# Tuning an antibody against a YopX domain protein

The target was a YopX domain-containing protein from Alphaproteobacteria, possibly a single domain of it: MKFNYELYKINWEDICSDSGWATDTEFDRMDVSHCISIGFIYRKTKDYIWIFSSYEIDSMGEITFGDRTVIPANNIKTMEKING

The starting binder was an antibody Fv: VH: QVQLQESGPGLVKPSETLSLTCTVSGGFFSFGDDDWGWIRQPPGKGLEWIGSIYYGGTTYYNPSLKSRVTISVDTSKNQFSLKMNSMTAADTAVYYCARVFVEINGGRPPHVDAALDYWGQGTLVTVSS VL: QSALTQPPSVSGAPGQRVAISCTGSSANTGGSPAIHWYQQLPRTAPKLLIYGNDPWDSGVPDRFSGSQSGTSASLVITGLQPEDEADYFCQSFEDSTGLVVFGTGTKVTVL

Computed backbone of the complex, before any changes:
Amino acid sequence: MKFNYELYKINWEDICSDSGWATDTEFDRMDVSHCISIGFIYRKTKDYIWIFSSYEIDSMGEITFGDRTVIPANNIKTMEKING
Amino acid sequence: QVQLQESGPGLVKPSETLSLTCTVSGGFFSFGDDDWGWIRQPPGKGLEWIGSIYYGGTTYYNPSLKSRVTISVDTSKNQFSLKMNSMTAADTAVYYCARVFVEINGGRPPHVDAALDYWGQGTLVTVSS
Amino acid sequence: QSALTQPPSVSGAPGQRVAISCTGSSANTGGSPAIHWYQQLPRTAPKLLIYGNDPWDSGVPDRFSGSQSGTSASLVITGLQPEDEADYFCQSFEDSTGLVVFGTGTKVTVL
């Protein structure tokens, strides 16, 4: 089996939480996390994208995937294919 | 949401080149480089895929039309275009532009699937002398 | 090229179950490709209705579903309604060639 995954730069938003106590003014300043991820697309559906940023290939050509993230599609702002 | 609108001449003379533009507006392009397609439907008949253009500019065309079709993208104008040479009466049809949704399934090797999730309203092109 | 064959027409009374078949000429990719379905109301553009076996989005009524076995797929409408009168097209995608193949189309008539 050959490596067939394409590399992307993904701009997305993640949940942000804080278990501490805050005033209304402090809470109003709270925002989502604005994330940039760089990874290969393992799987993409209507609802989700699976990416990985590390991998190992053994002597039999078997791939093990590392640094894996599943991102809700609705949280993605941009995706850019990285060539090369 | 995403809206697509075809524009171009409704009447083309035999042997001339059809040139259509699809303008993409509204909505949110969730996955960066989106993929685009052209489809046609002769009056009272079925759907015929003409071709698609994918991220990076790779194009695929219906083999029966490939010799006379060109699809291109102008990302600065949010437009993509169809040119079809040597038009004949058999090319009279409603022409649709559409967005291609691409699904990537993990595996060894990964498997790709695709469907057309947003369509323009269509524009009738008549080829007549 | 690969072809997807559909019956030219299917009819049913309101409330009935109808099924539209979509049959491929061959499956060369280590299994049957998923089949997607489009609804085309009179004088309108096609709309993606079913992706694989399931409604594409929440705007698609629950009475629509897909099923697939081997090289054959079906669009199933349970509880046919007058507004379902339309043309329906199946579609496959050939991963190795990038080709999009549409079925021959089926007119659904509500009696």
């Amino acid at each position: 089996m050959k490596f067939n995954y394409e590399l992307y730069k993904i701009n997305w938003e993640d949940i942000c939480s804080d278990s501490g106590w805050a005033t209304d003014t402090e809470f109003d300043r709270m925002d989502v996390s604005h994330c940039i991820s760089i990874g290969f697309i393992y799987r993409k559906t209507k609802d989700y994208i699976w990416i990985f940023s590390s991998y190992e290939i053994d002597s039999m050509g078997e791939i093990t995937f590392g640094d894996r993230t599943v991102i809700p599609a609705n949280n993605i702002k941009t995706m850019e294919k990285i060539n090369g | 949401q995403v809206q697509l609108q075809e524009s171009g001449p409704g009447l083309v003379k035999p042997s001339e080149t059809l040139s259509l533009t699809c303008t993409v507006s509204g909505g949110f392009f969730s996955f960066g480089d989106d993929d685009w397609g052209w489809i046609r439907q002769p009056p009272g008949k079925g759907l015929e895929w003409i071709g698609s253009i994918y991220y990076g500019g790779t194009t695929y065309y219906n083999p029966s039309l490939k010799s006379r079709v060109t699809i291109s993208v102008d990302t600065s104008k949010n437009q993509f275009s169809l040119k079809m040479n040597s038009m004949t009466a058999a090319d009279t049809a409603v022409y649709y532009c559409a967005r291609v949704f691409v699904e990537i399934n993990g595996g060894r090797p990964p498997h790709v699937d695709a469907a057309l999730d947003y369509w323009g309203q269509g524009t009738l092109v008549t080829v007549s002398s | 090229q690969s072809a997807l064959t559909q019956p030219p027409s299917v009819s049913g009374a309101p409330g009935q179950r109808v099924a539209i078949s979509c049959t491929g000429s061959s499956a060369n990719t280590g299994g049957s490709p998923a089949i997607h379905w489009y609804q085309q109301l009179p004088r309108t553009a096609p709309k993606l209705l079913i992706y694989g076996n399931d409604p594409w989005d929440s705007g698609v009524p629950d009475r629509f579903s897909g099923s697939q076995s081997g090289t054959s797929a079906s669009l199933v409408i349970t509880g046919l309604q007058p507004e379902d009168e339309a043309d329906y097209f199946c579609q496959s995608f050939e991963d190795s060639t990038g080709l999009v193949v549409f079925g021959t189309g089926t007119k659904v008539t509500v009696l």

Binder residues carry H: (heavy chain) or L: (light chain), and target residues have no prefix. Numbering runs sequentially along each chain, without an antibody numbering scheme. All structures here were modeled and all binding outcomes predicted from them, with nothing measured.

## The site

The heavy chain's third binding loop, CDR-H3, lay along the target strand containing Tyr42, Arg43 and Lys44. H:Gly106 and H:Ile104 formed backbone hydrogen bonds with Tyr42 and Lys44, respectively. H:Phe101 and L:Trp56 rested against Lys46 in the adjoining loop, H:Pro110 met Asn4 and Tyr5, and H:Tyr55 lay on Glu6 and Lys81.

Each step was built on and compared with the current lead, initially this starting design.

## Step 1: H:serine 30 to asparagine, H:arginine 108 to phenylalanine, H:valine 112 to tyrosine

This trio was predicted to bind more tightly and became the current lead. In CDR-H3, H:Arg108 had formed a salt bridge with Glu62 and a hydrogen bond to the Ile63 backbone. Phenylalanine instead packed on Tyr5 and Ile63, plausible partners for a nonpolar ring. H:Tyr112 newly brushed Asn4, while position 30 in CDR-H1 lost its faint contacts. The pose also shifted, and no single swap could be credited.

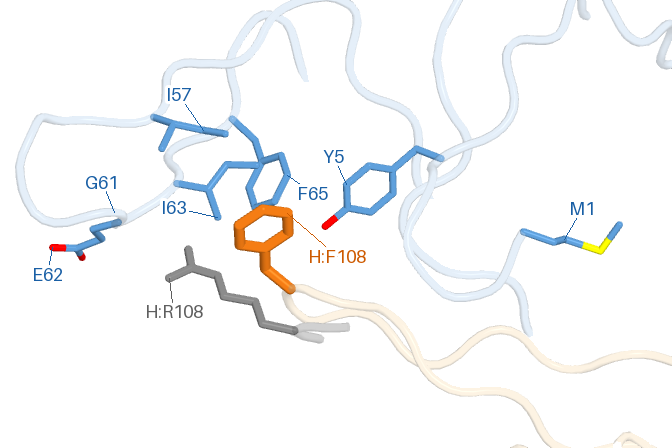
H:arginine 108 to phenylalanine near Tyr5, Glu62 and Ile63, with the old side chain gray, the new one orange and target residues blue. In every panel, a dashed line is a polar contact in that particular model; the text follows the consensus of the predictions, so the two can differ.

## Step 2: H:glycine 106 to serine, H:proline 110 to aspartate

Weaker binding was predicted. Glycine had only grazed the strand, whereas serine hydrogen-bonded to the backbones of Ile41 and Tyr42. Position 110 moved from Tyr5 to Asn4, and H:Gly107 lost its bonds to Tyr5 and Tyr42 as the pose shifted. Removing proline may have loosened the loop.

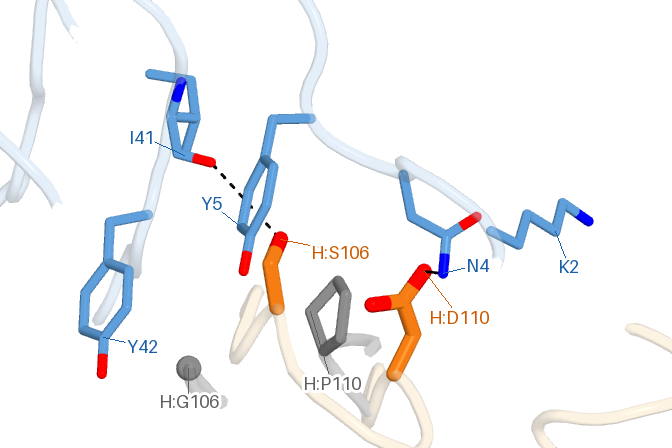
H:glycine 106 to serine and H:proline 110 to aspartate, with Asn4, Tyr5, Ile41 and Tyr42.

## Step 3: H:glutamate 103 to aspartate, L:serine 96 to proline, L:threonine 97 to arginine

The variant was predicted to bind more weakly. Both acids at H:103 only skimmed Lys44 and Thr45, and the two CDR-L3 positions had no lasting target contact before or after. The contacts did not explain the loss.

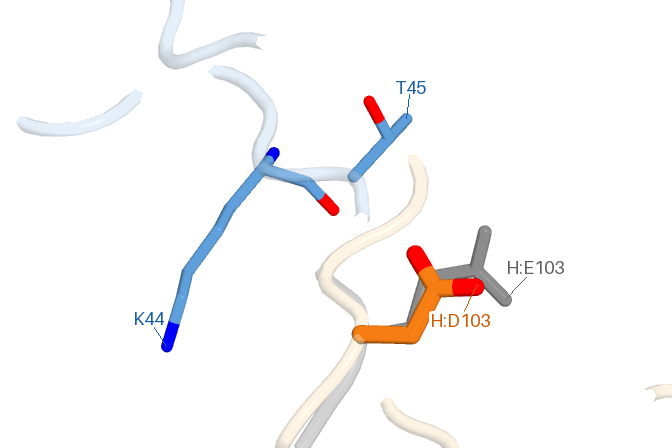
H:glutamate 103 to aspartate beside Lys44 and Thr45.

## Step 4: H:glycine 106 to asparagine, H:tyrosine 112 to phenylalanine

Predicted binding weakened. Asparagine packed on Tyr42 and hydrogen-bonded to it, but H:Gly107 lost its own bond there as the pose moved. Without its hydroxyl, residue 112 no longer touched Asn4. Either swap could have been responsible.

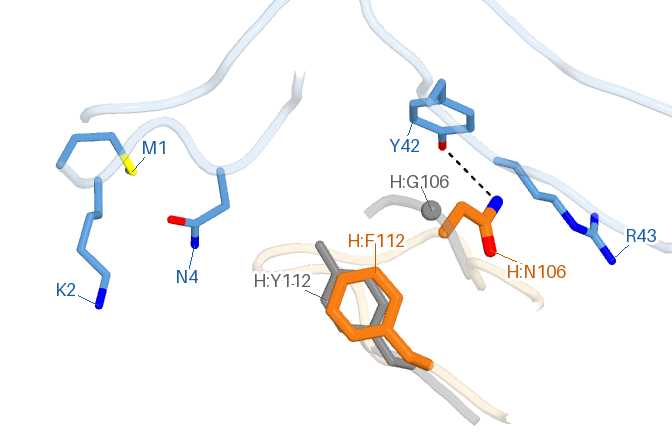
H:glycine 106 to asparagine and H:tyrosine 112 to phenylalanine, with Asn4, Tyr42 and Arg43.

## Step 5: H:isoleucine 104 to tryptophan

This swap was predicted to bind far more weakly, and no reliable complex emerged. Isoleucine had packed on Arg43 and Lys44 while pairing with the Lys44 backbone. The bulky indole ring probably could not fit that arrangement.

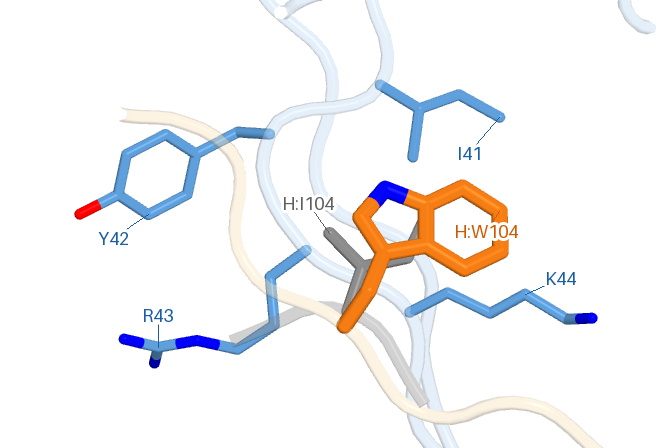
H:isoleucine 104 to tryptophan beside the strand from Ile41 to Lys44.

## Step 6: H:phenylalanine 101 to leucine, H:isoleucine 104 to leucine, H:glycine 106 to isoleucine

Much weaker binding was predicted, with no dependable pose. These swaps removed the ring on Thr45 and Lys46 and reshaped two residues along the strand. All three new side chains were hydrophobic, suggesting that shape mattered as well as greasiness.

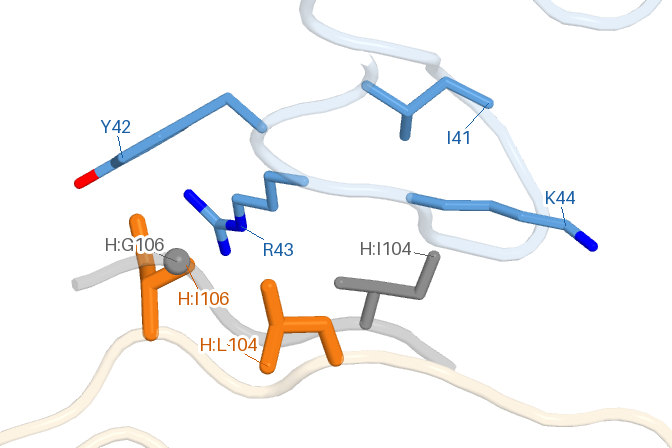
H:isoleucine 104 to leucine and H:glycine 106 to isoleucine near Ile41 to Lys44, with the variant laid onto the earlier pose.

## Step 7: L:aspartate 95 to tyrosine

The tyrosine variant was predicted to bind more weakly. Neither residue held a steady target contact from this CDR-L3 position, so the cause was unclear.

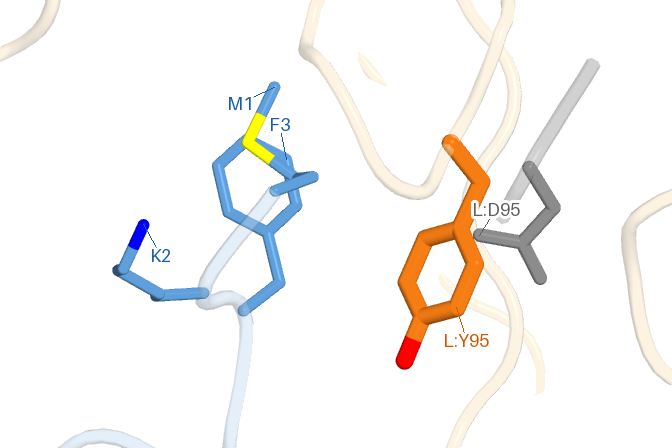
L:aspartate 95 to tyrosine, with Met1, Lys2 and Phe3.

## Step 8: H:phenylalanine 101 to glycine, H:valine 102 to tyrosine, H:isoleucine 104 to threonine

Predicted binding fell sharply, and the pose became uncertain. Glycine removed the ring that had covered Thr45 and Lys46. Tyrosine added bulk where valine had grazed Lys44, and threonine kept isoleucine's branching with less nonpolar surface. Their separate effects could not be untangled.

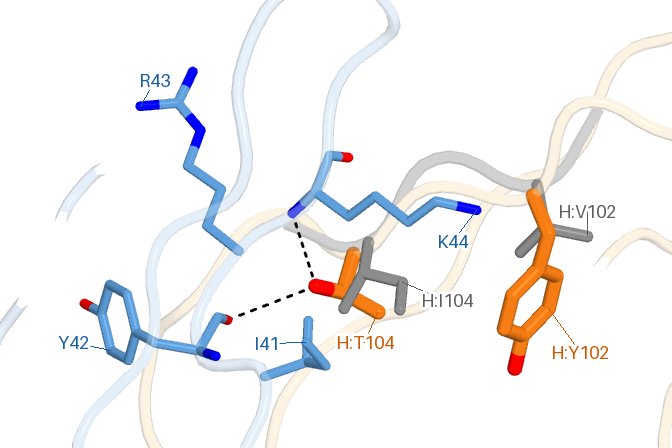
H:isoleucine 104 to threonine and H:valine 102 to tyrosine, with Ile41 to Lys44.

## Step 9: H:isoleucine 104 to methionine

Methionine was predicted to bind more weakly. It kept the backbone bond and packing with Lys44, and traded Arg43 for Ile41. Neighboring residues gained more hydrogen bonds than they lost. Isoleucine's compact, branched side chain may have held the loop in a strand-like shape better than flexible methionine.

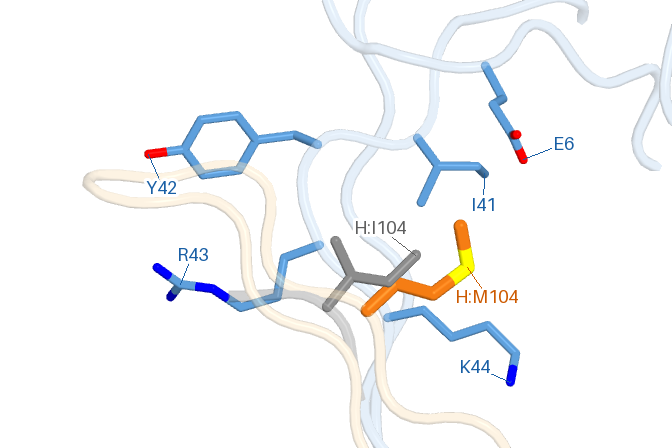
H:isoleucine 104 to methionine, with Ile41, Arg43 and Lys44.

## Step 10: H:aspartate 33 to glutamate, L:aspartate 95 to alanine, L:serine 96 to tyrosine

Together these were predicted to bind more weakly. In CDR-H1, aspartate had brushed Met79 and Glu80, while the longer glutamate reached Lys44 for a salt bridge. The light-chain positions stayed out of steady contact. As in step 7, removing L:Asp95 accompanied a loss, perhaps through an indirect effect on its loop.

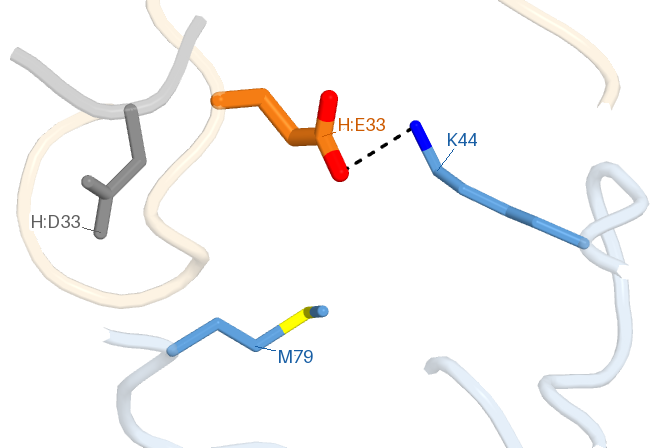
H:aspartate 33 to glutamate near Lys44 and Met79, with the old binder laid onto the new pose.

## Step 11: H:tyrosine 55 to histidine, H:phenylalanine 108 to proline

Predicted binding was about the same, so the current lead stayed. Histidine in CDR-H2 kept the packing on Lys81 and added a hydrogen bond to Glu6. Proline retained Ile63 but lost Tyr5. Both swaps may have been tolerated, or their effects may have canceled.

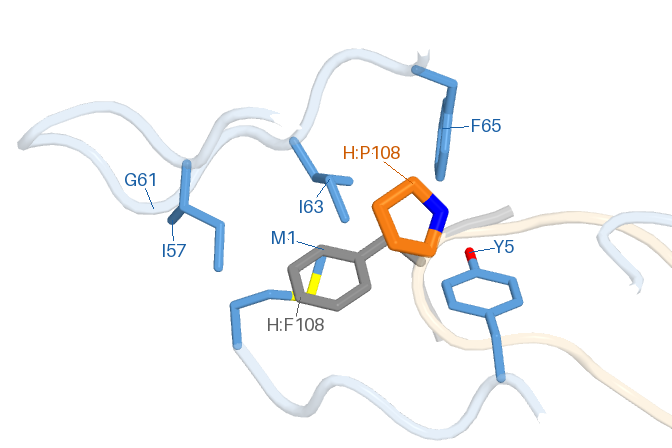
H:phenylalanine 108 to proline near Tyr5 and Ile63.

## Step 12: H:aspartate 33 to phenylalanine

The prediction hardly changed, and the swap was not kept. The ring packed on Lys44 and Met79, where aspartate had made only glancing contacts with Met79 and Glu80. Extra contact here brought no evident gain.

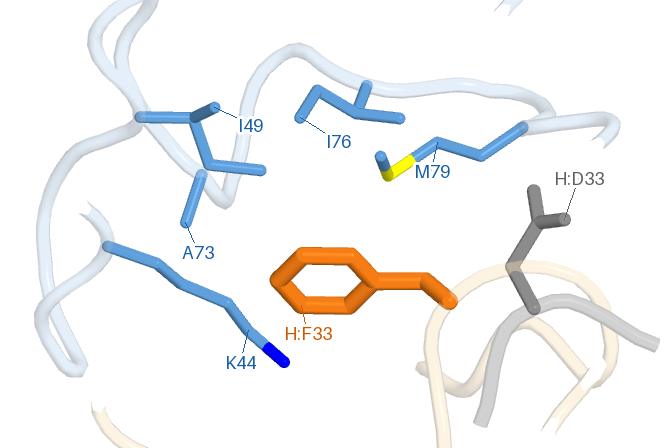
H:aspartate 33 to phenylalanine near Lys44 and Met79, with the old binder laid onto the new pose.

## Step 13: L:serine 96 to histidine

Histidine was predicted to bind about as well as serine, leaving the current lead in place. Neither steadily touched the target, consistent with a neutral swap.

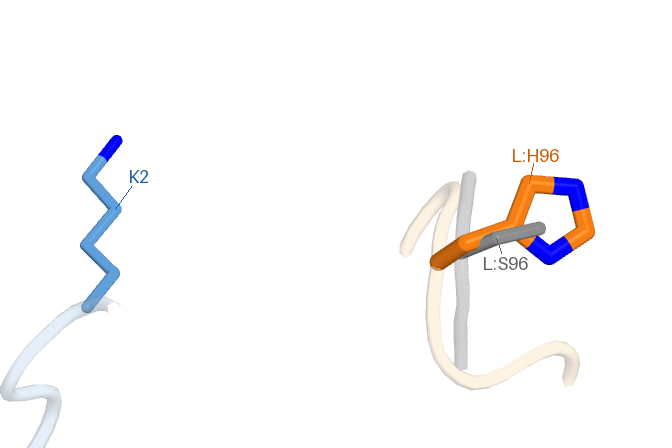
L:serine 96 to histidine, with Lys2.

## Step 14: H:aspartate 33 to asparagine, H:threonine 58 to glutamate, L:tryptophan 56 to phenylalanine

This set was predicted to bind more weakly. Asparagine packed on Met79 and bonded to its backbone, while H:58 remained clear of the target. In CDR-L2, phenylalanine preserved tryptophan's contacts with Lys46, though with a smaller ring. H:Gly107 lost its bond to Tyr42, but no cause stood out.

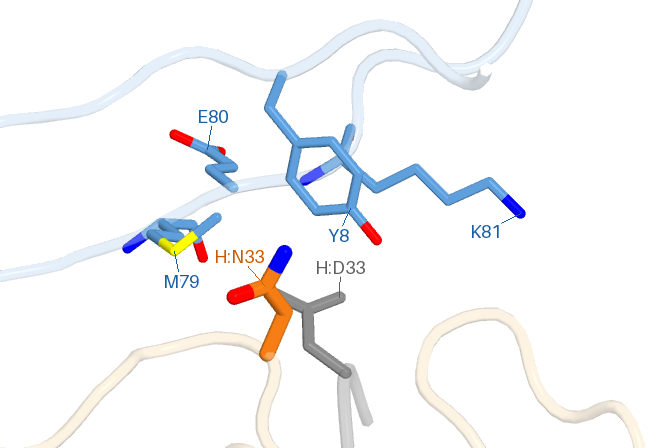
H:aspartate 33 to asparagine, with Met79, Glu80 and Lys81.

## Step 15: H:glycine 106 to leucine

Leucine was predicted to bind more tightly, and this design became the current lead. Where glycine had grazed Tyr42 and Arg43, leucine paired with the Tyr42 backbone and packed on Phe3 and Tyr5. The pose shifted, bringing H:Pro110 onto Phe3 and H:Tyr60 onto Met1, while H:Val102 bonded to Lys44. H:Gly107 lost its bonds to Tyr5 and Tyr42, so those were evidently dispensable.

Serine had also paired with Tyr42, which suggested that leucine's advantage lay in covering the aromatic rings. However, serine, asparagine and isoleucine had only been tried alongside other swaps.

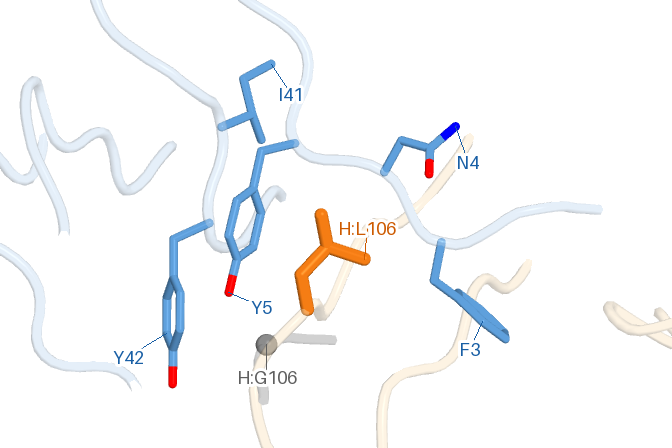
H:glycine 106 to leucine, with Phe3, Tyr5 and Tyr42.

## Step 16: H:histidine 111 to leucine

The variant was predicted to bind much more weakly. Histidine had only brushed Phe3, yet replacing it pulled H:Leu106 and H:Pro110 off that ring and broke the pairing between H:Leu106 and Tyr42. Residue 111 may have supported the shape of CDR-H3 in a way leucine could not.

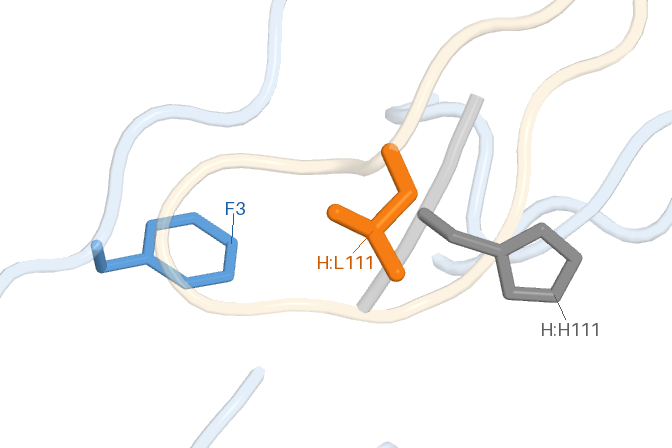
H:histidine 111 to leucine beside Phe3.

## Step 17: H:tyrosine 60 to tryptophan, H:isoleucine 104 to threonine, H:glycine 107 to alanine

Far weaker binding was predicted, with no trustworthy pose. H:Tyr60 had packed on Met1, H:Ile104 on Ile41 and Lys44, and H:Gly107 had lightly touched Tyr42. Threonine 104 was a suspect, having also featured in step 8, although alanine could have restricted a turn that needed glycine's flexibility.

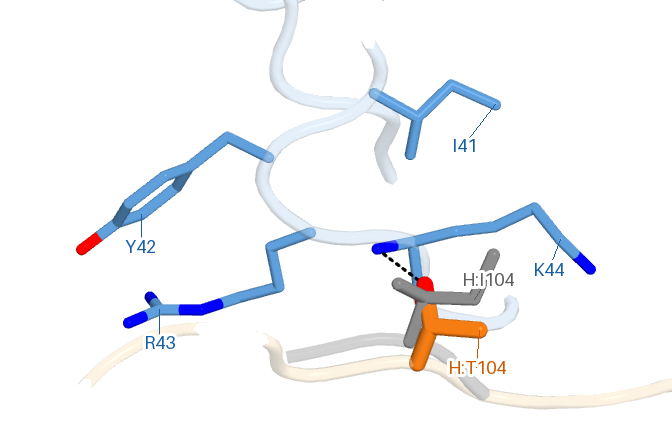
H:isoleucine 104 to threonine beside Ile41 to Lys44.

## Step 18: H:phenylalanine 101 to tryptophan, H:histidine 111 to tryptophan

This pair was predicted to bind more tightly and became the current lead. H:Trp101 kept Thr45 and Lys46 and extended onto Lys44, plausibly because a broad ring suits lysine's long hydrocarbon stem. H:Trp111 brushed Phe3 as histidine had, suggesting that another aromatic ring could provide the same support. The backbone bond to Lys46 passed from L:Trp56 to L:Pro55. Neither swap was tested alone.

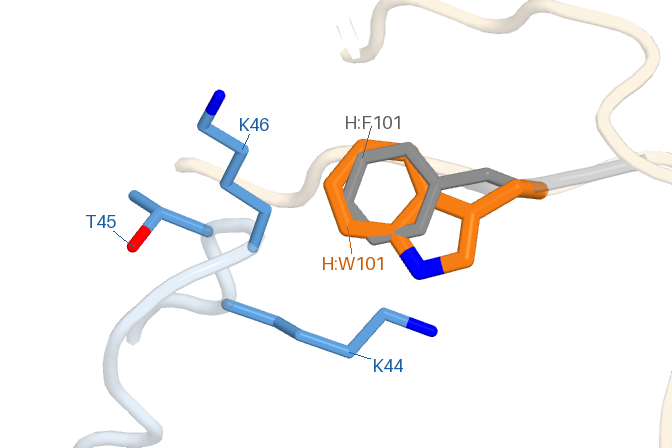
H:phenylalanine 101 to tryptophan, with Lys44, Thr45 and Lys46.

## The final design

The best design came from step 18 and was predicted to bind far more tightly than the start, with a confidently modeled interface. It carried H:Asn30, H:Trp101, H:Leu106, H:Phe108, H:Trp111 and H:Tyr112.

Its sequence was: VH: QVQLQESGPGLVKPSETLSLTCTVSGGFFNFGDDDWGWIRQPPGKGLEWIGSIYYGGTTYYNPSLKSRVTISVDTSKNQFSLKMNSMTAADTAVYYCARVWVEINLGFPPWYDAALDYWGQGTLVTVSS VL: QSALTQPPSVSGAPGQRVAISCTGSSANTGGSPAIHWYQQLPRTAPKLLIYGNDPWDSGVPDRFSGSQSGTSASLVITGLQPEDEADYFCQSFEDSTGLVVFGTGTKVTVL

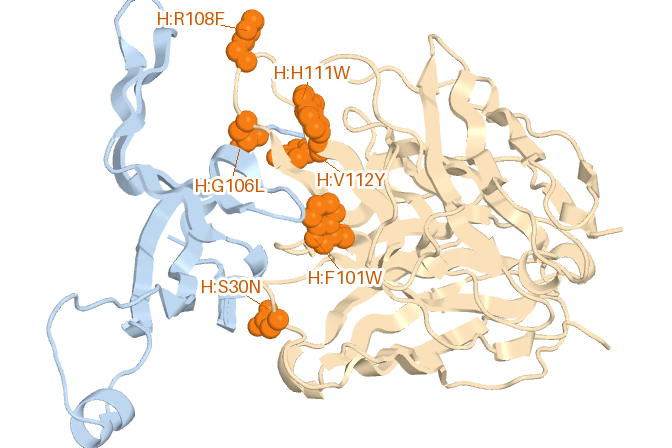
The final complex, with the target pale blue, the binder pale orange and side chains that differ from the start as orange spheres.

## What this target wants

The predictions favored a CDR-H3 paired with the target strand, with backbone bonds from H:102 and H:104 to Lys44 and from H:106 to Tyr42. Isoleucine suited H:104, against Ile41 and Lys44, and leucine suited H:106, against Phe3 and Tyr5. Aromatic residues were favored at H:101, over Lys44 to Lys46, and at H:111, probably as loop support.

The final model also enclosed the target's N-terminus. H:Tyr112 packed on Met1 and Phe3 and bonded to the Lys2 backbone, H:Tyr54, H:Tyr60 and L:Phe93 met Met1, and H:Pro110 lay on Phe3. L:Asp95 and L:Ser96 paired with the Met1 backbone.

The predictions argued against replacing H:Ile104 or L:Asp95, and against leucine at H:111. Added salt bridges or side-chain hydrogen bonds did not by themselves signal improvement. The clearest predicted gain from a single swap combined backbone pairing with well-fitted nonpolar packing.